Student: The target is pre-mRNA-splicing factor 38 from Emiliania huxleyi: MNLNSMLIENIRSHDYFKGLGELSTFEEVVDQIYYDCTYITPWRPGTHKAQRAAGMCSGLRGVSNAGVPSTAYMLLFKLYTLQLTRNQILRLVTHKDSPYIRAIGLLYLRYVCEPKELWGWYEPYVSDPEMWSQLGEGGERSTLGSFVRRLCTELEWYDTMLPRLPVPVARDIEKKLAE

The starting minibinder is: QRRAANDAFFALTEEEREALKEMQAAGPDEEPFPLYGFTEEEQRIVLELLRRDLRRELARRAQ

Predicted complex (target, then binder):
């Protein structure tokens, strides 16, 4: 999943994630996303340093503070533990009540989907005009479609790395995005 | 392959699989979506947590 092992370990040890063990059903987790998710980043903003502000050349020190996982990624990891079916993933990405639910469904796919199948899942949403704030209140508003386009083309993802796409697949997706 | 990535889920007991399907509200013929992009270690962690959640759910339902 290319999530760094630090993020996974911090998720597993966080009290919020431990409390998610009380949720028994897919529907309860979806409800929790509806109520609790207001932004979509791996780390809670301001809790993990991707780059030192002091400009020190020893930036390869790598060790920032452990950081706090976002609520969104703790819920995403809970969904992986439920081992969603294709129909449940469809229910996430087509969910009508929250762009954050749909965004989590799209992220779910990005980490686990076989690369050849990714475009088939993403194509319906690459021009989705729904406005939302990916970084939450106070952040820049943009379309869900732009979020999907970024998932297709970027590898660096908010101080983490998305799974690499094989070159033939990445090139094919770039062509389709340019249509 | 896709089936190889799911081998650990097929190691669940029948009782665990039934509880998982209820937690998902899944139909009888639905299969888990493969964790294709996960490493073996990540899959092991996920299954460990899943079994813990399933045992908690099964215990709660047995009361």
């Amino acid at each position: 999943m290319n999530l760094n092992s630090m993020l996974i370990e911090n998720i597993r040890s966080h009290d919020y994630f431990k409390g998610l063990g009380e949720l028994s059903t897919f529907e309860e987790v979806v409800d929790q996303i509806y109520y609790d998710c207001t932004y979509i980043t791996p780390w809670r903003p301001g809790t993990h340093k991707a780059q030192r502000a002091a400009g020190m050349c020893s930036g390869l020190r790598g060790v920032s503070n452990a950081g706090v996982p976002s609520t969104a990624y703790m819920l995403l990891f809970k969904l992986y533990t439920l081992q969603l079916t294709r129909n449940q993933i469809l229910r996430l990405v087509t969910h009508k009540d929250s762009p954050y639910i749909r965004a989590i469904g799209l992220l779910y796919l990005r980490y686990v989907c076989e690369p050849k199948e990714l475009w088939g899942w993403y194509e319906p949403y690459v021009s989705d005009p729904e406005m939302w704030s990916q970084l939450g209140e106070g952040g820049e508003r943009s379309t869900l479609g732009s979020f999907v386009r970024r998932l297709c083309t970027e590898l660096e993802w908010y101080d983490t790395m998305l799974p690499r796409l094989p070159v033939p697949v990445a090139r094919d997706i770039e062509k389709k995005l340019a249509e | 392959q896709r089936r190889a990535a799911n081998d650990a889920f097929f190691a669940l007991t029948e009782e665990e699989r039934e509880a998982l399907k209820e937690m998902q509200a899944a139909g009888p013929d639905e299969e888990p979506f493969p964790l294709y992009g996960f490493t073996e270690e990540e899959q092991r962690i996920v299954l460990e947590l899943l079994r813990r959640d399933l045992r908690r759910e099964l215990a709660r339902r047995a009361q």

How does it sit?

Tutor: It uses two helices and the loop between them. Helix 1 lies against target L82 and Q88, the loop reaches target V112 and W121, and helix 2 crosses target F17 and F77. All structures and outcomes here come from computation, not experiment.

Student: Binder Y36 rests on target C113, E114 and P115, and E42 hydrogen-bonds to the backbone of target M1. What do Y36->W and E42->Q do?

Tutor: The design is predicted to bind better, and both mutations carry forward. W36 keeps a backbone hydrogen bond to target V112 but leaves C113. Q42 now bonds to target N2 and the L3 backbone. A neutral amide may suit that terminal segment, though either mutation could be responsible.

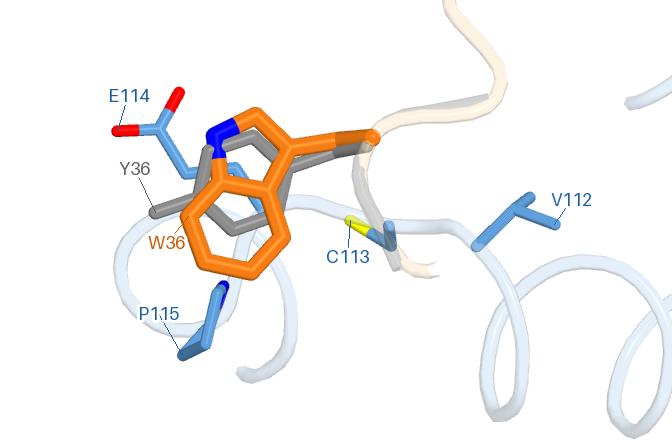
Y36->W beside target V112, E114 and P115, with the old side chain gray, the new one orange and target residues blue. Dashes in these pictures mark polar contacts in a single prediction; some don't hold up in repeat predictions, and the text doesn't count them.

Student: Binder F33 nestles among target I89, L109, V112, C113 and W121, while L49 touches target F17, F77 and T81. What about F33->I with L49->Y?

Tutor: Predicted binding is about the same as for the best design so far, so neither is kept. I33 loses target L109, V112, C113 and W121, while Y49 gains a hydrogen bond to target R12. A loss and a gain may cancel.

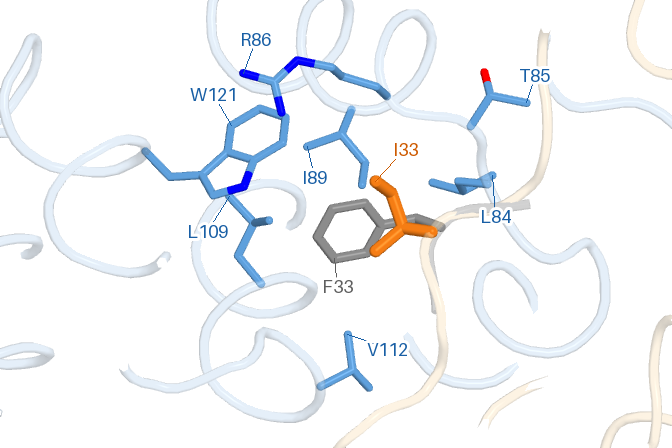
F33->I among target I89, L109, V112 and W121.

Student: And Q24->Y with L49->M? Q24 hydrogen-bonds to the backbone of target L82 and Q83, and L49 still lies on target F17 and F77.

Tutor: This design is predicted to bind worse. Y24 merely leans on target L82, whereas M49 keeps leucine's contacts and adds target R12. Losing glutamine's hydrogen bonds is a plausible cause.

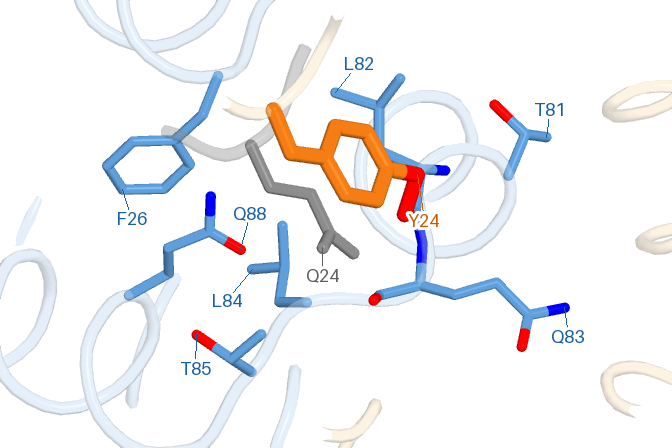
Q24->Y near target L82, Q83 and Q88.

Student: Binder F38 touches target L3, Y80 and V112, and Q42 bonds to target N2 and L3. How do F38->L and Q42->L fare?

Tutor: The pair is predicted to bind worse. L38 reaches only target V112, and L42 touches target L3 and I8 without hydrogen bonds. Leucine apparently lacks the ring's reach, the amide's polarity, or both.

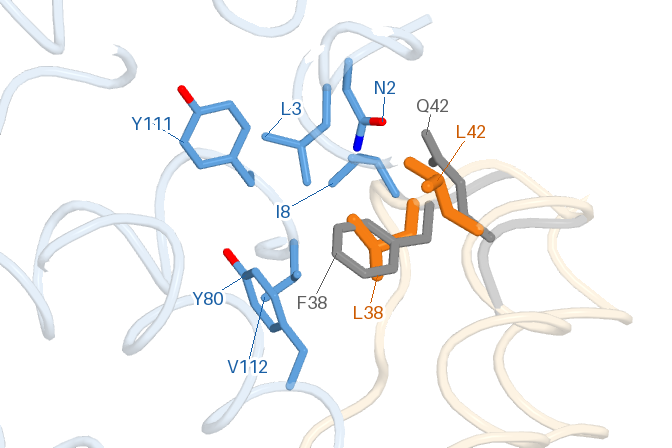
F38->L and Q42->L near target N2, L3, Y80 and V112.

Student: What about D53->T and R56->V? D53 forms a salt bridge with target K78, while R56 forms one with target E22 and bonds to the G21 backbone.

Tutor: Predicted binding hardly changes, and neither is kept. T53 touches target S24, and V56 has no steady partner. Those bridges may matter little, or a new one between binder E48 and target R12 may compensate.

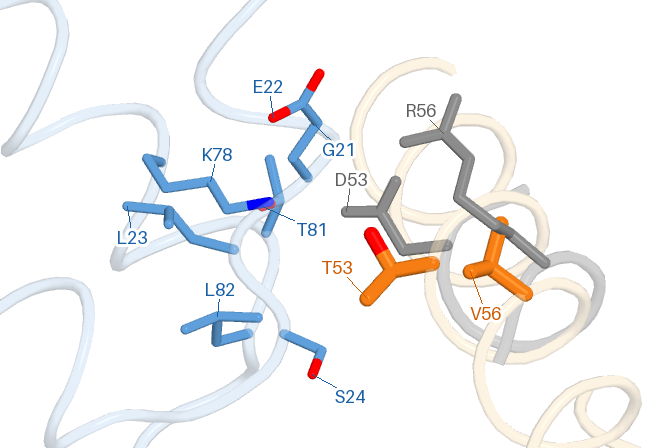
D53->T and R56->V near target G21, E22, S24 and K78.

Student: Binder A8 has no steady contact, and L49 meets target F17, F77 and T81. What happens with A8->P and L49->Y?

Tutor: This is predicted to bind better and becomes the best design so far. Y49 retains those contacts and hydrogen-bonds to target R12, which also pairs with binder E48. Tyrosine seems suited to an aromatic patch with a polar rim. P8 only grazes target Q83, but could contribute by stiffening its loop.

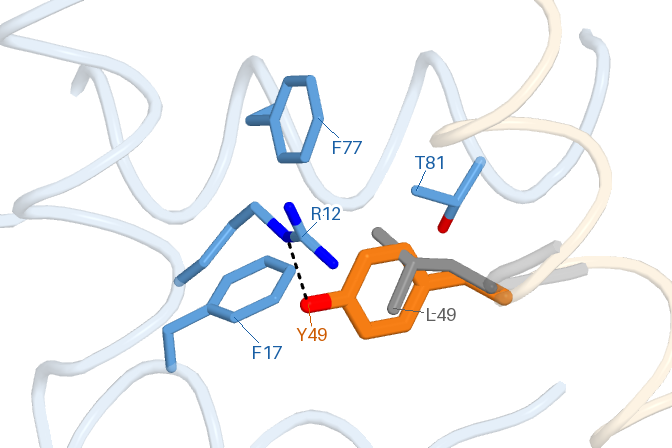
L49->Y among target R12, F17, F77 and T81.

Student: From there, what of M23->Q and D53->R? M23 brushes target S24 and T25, and D53 pairs with target K78.

Tutor: The design is predicted to bind about equally well, so neither stays. Q23 remains peripheral. R53 puts a positive charge near target K78, perhaps offset by touching target L82 and bonding to the T81 backbone.

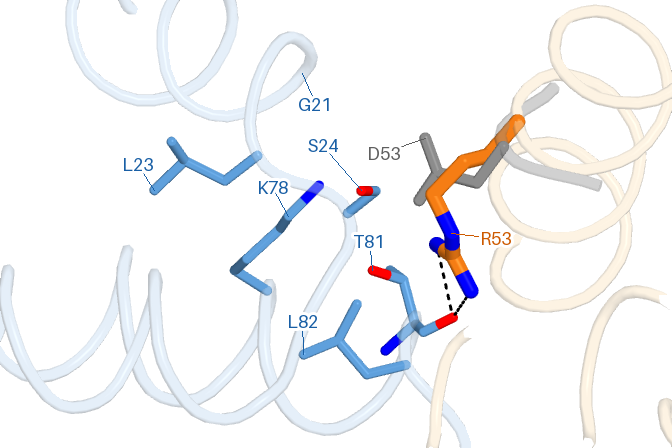
D53->R near target K78, T81 and L82.

Student: Binder P32 and L50 both rest on target Q83. How about P32->D and L50->M?

Tutor: Together they are predicted to bind worse. D32 only skims target Q83 through R86. M50 adds target T81, but binder I45 leaves target F77. Proline may have held the loop in a useful shape.

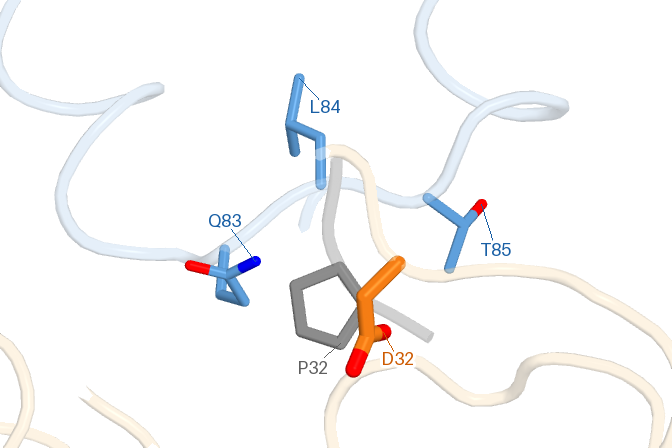
P32->D beside target Q83, L84 and T85.

Student: And F9->E with I45->F? F9 grazes target Q83, and I45 sits against target R12 and F77.

Tutor: That design is predicted to bind far worse. E9 has no steady contact. F45 adds target I8 and F17, but binder Y49 loses target F77 and its hydrogen bond to R12. The larger ring may crowd its neighbor.

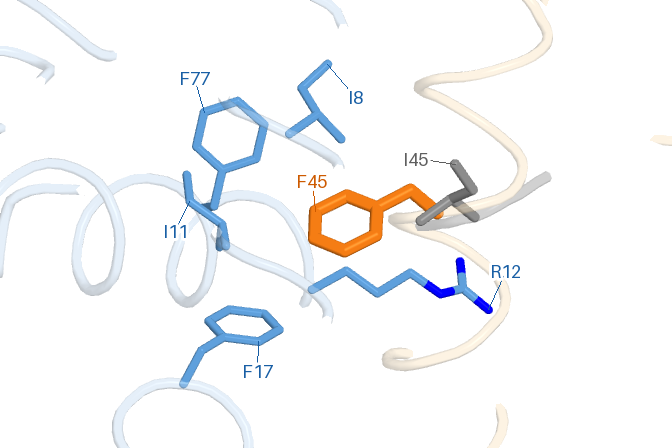
I45->F among target I8, R12, F17 and F77.

Student: Binder E30 touches target N87, and L50 touches target Q83. What do E30->R and L50->F give?

Tutor: A design predicted to bind far worse. R30 scarcely reaches target T85, while F50 spreads over target T81 to Q83. Binder Q24 loses a hydrogen bond to target Q88, and binder E48 its salt bridge. Added bulk or reversed charge may shift the fit.

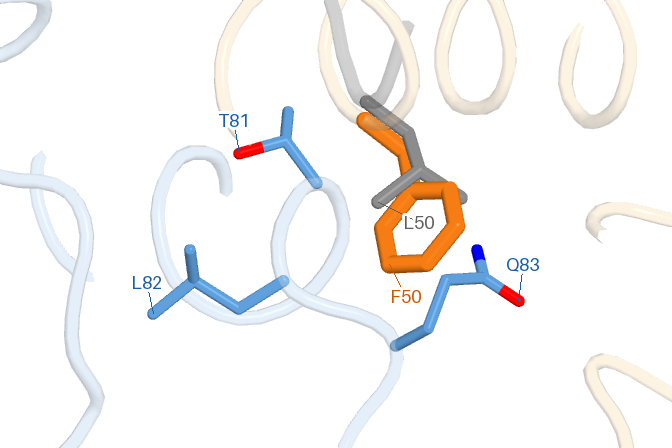
L50->F against target T81, L82 and Q83.

Student: What about P34->I and Y49->I? P34 brushes target V112, and Y49 spans target R12, F17, F77 and T81.

Tutor: This pair is predicted to bind worse. I34 stays marginal, and I49 keeps only target F17 and T81. Isoleucine is probably too short, and it has no hydroxyl for target R12.

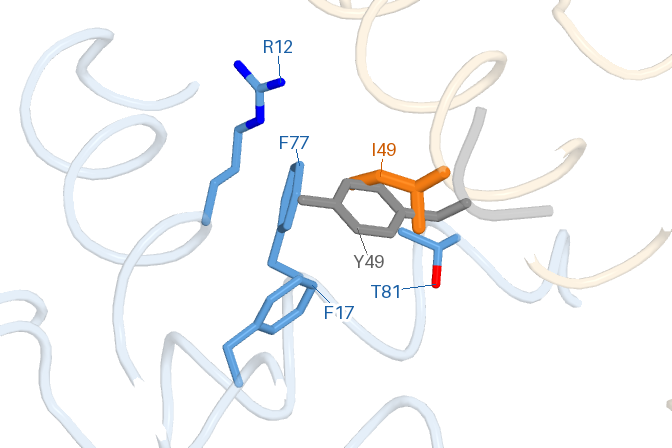
Y49->I among target R12, F17, F77 and T81.

Student: Binder R2 skims target E114, and I45 contacts target R12 and F77. How do R2->N and I45->P fare?

Tutor: The result is predicted to bind worse. The asparagine finds no steady partner, and P45 loses target F77. Proline may also disturb helix 2, since it cannot donate a backbone hydrogen bond.

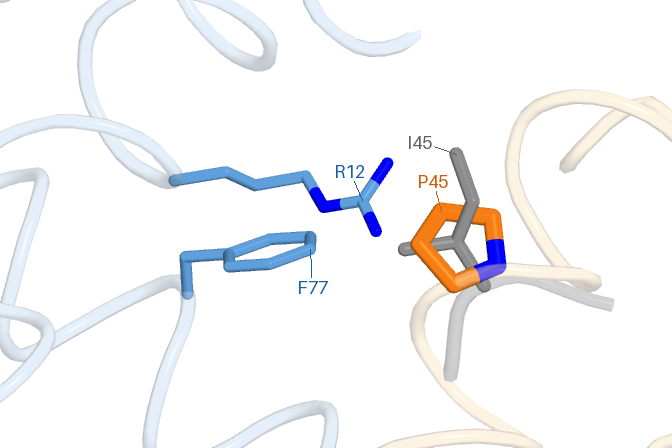
I45->P beside target R12 and F77.

Student: And F33->N with F38->L? F33 occupies the pocket around target I89 and W121, while F38 lies on target Y80 and V112.

Tutor: This one is predicted to bind far worse. N33 keeps a backbone bond to target L84 but otherwise touches only I89, and L38 loses target Y80. The loop probably needs that hydrophobic contact, though each ring's share is unclear.

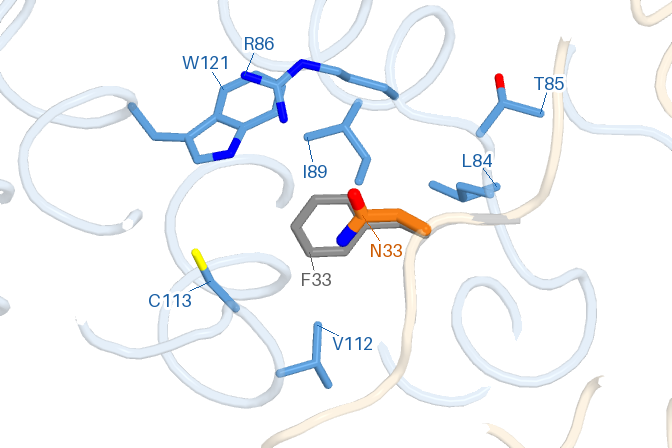
F33->N among target L84, I89, V112 and W121.

Student: With E30 on target N87 and F33 in that pocket, what do E30->N and F33->Y do?

Tutor: The design is predicted to bind worse. N30 only brushes target T85. Y33 keeps most pocket contacts and hydrogen-bonds to target W121, but loses C113. Burying a hydroxyl may cost more than the bond repays, or losing E30 may matter.

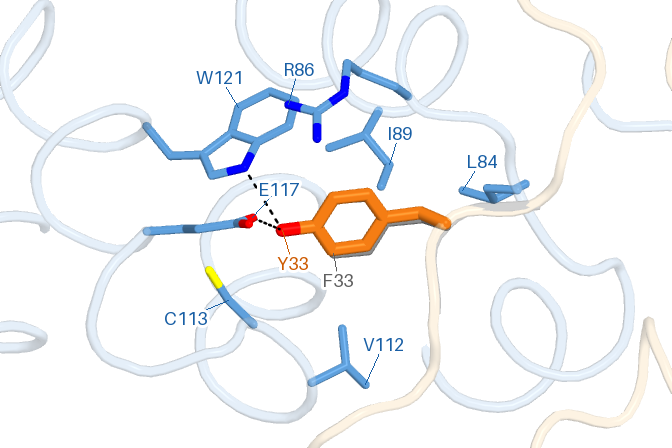
F33->Y among target I89, C113 and W121.

Student: How about Q24->T and Y49->M? Q24 hydrogen-bonds to target L82, Q83 and Q88, and Y49 to target R12.

Tutor: The combination is predicted to bind worse. T24 retains only its backbone bond to target Q88. M49 still covers target F17, F77 and T81, but misses R12. Both positions lose side-chain hydrogen bonds, a likely explanation.

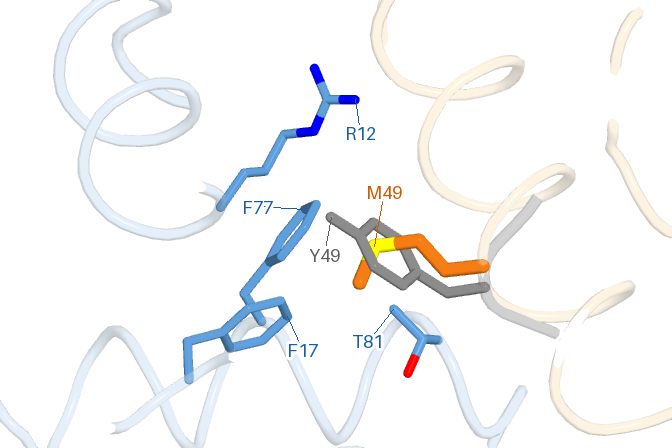
Y49->M among target R12, F17, F77 and T81.

Student: Binder I45 rests on target R12 and F77, and R56 bonds to target G21. What about I45->D and R56->N?

Tutor: This design is predicted to bind far worse. D45 forms a salt bridge with target R12 but leaves F77, binder E48 loses its own bridge, and N56 has no steady contact. A charge beside the aromatic patch is probably costly.

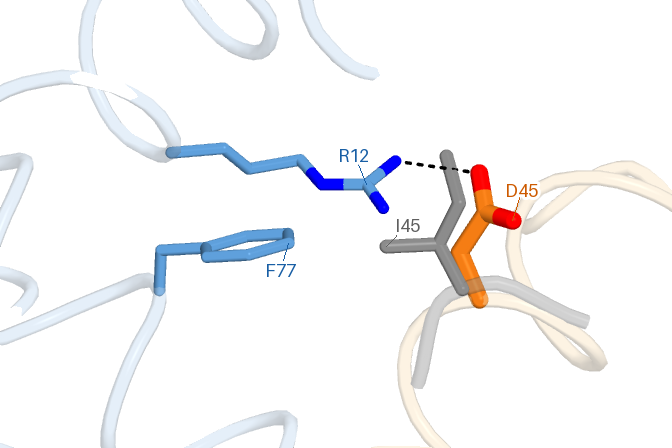
I45->D beside target R12 and F77.

Student: Which design is best overall?

Tutor: The one carrying A8->P, Y36->W, E42->Q and L49->Y. It is predicted to bind far better than the start, with a confidently modelled interface: QRRAANDPFFALTEEEREALKEMQAAGPDEEPFPLWGFTEEQQRIVLEYLRRDLRRELARRAQ

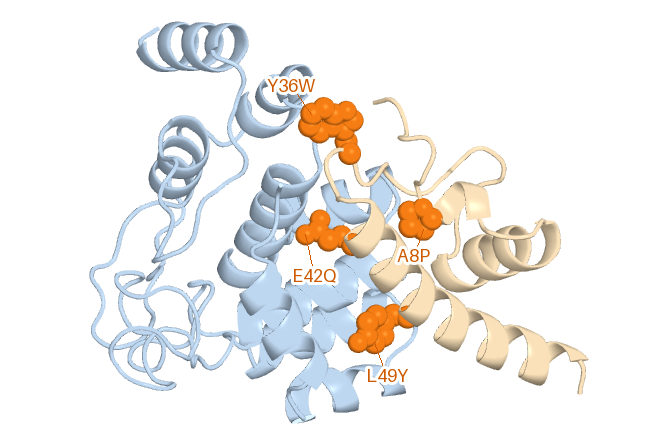
The final complex, with the target pale blue, the binder pale orange and side chains that differ from the start as orange spheres.

Student: What does this target want from a binder?

Tutor: The predictions favor two aromatic anchors: phenylalanine at binder position 33, in the hydrophobic pocket by target W121, and tyrosine at 49, covering target F17 and F77 while bonding to R12. Around them, they favor aromatic rings at binder 36 and 38, glutamines at 24 and 42 to bond with the target backbone, proline at 32, and medium-sized hydrophobic residues at 45 and 50. Binder 53 appears tolerant.

They disfavor polar replacements at 33, dropping the hydrogen bonds at 24 or 49, a bulky ring at 45 or 50, and aspartate or proline at 45. Because the mutations come in pairs, each preference remains an inference.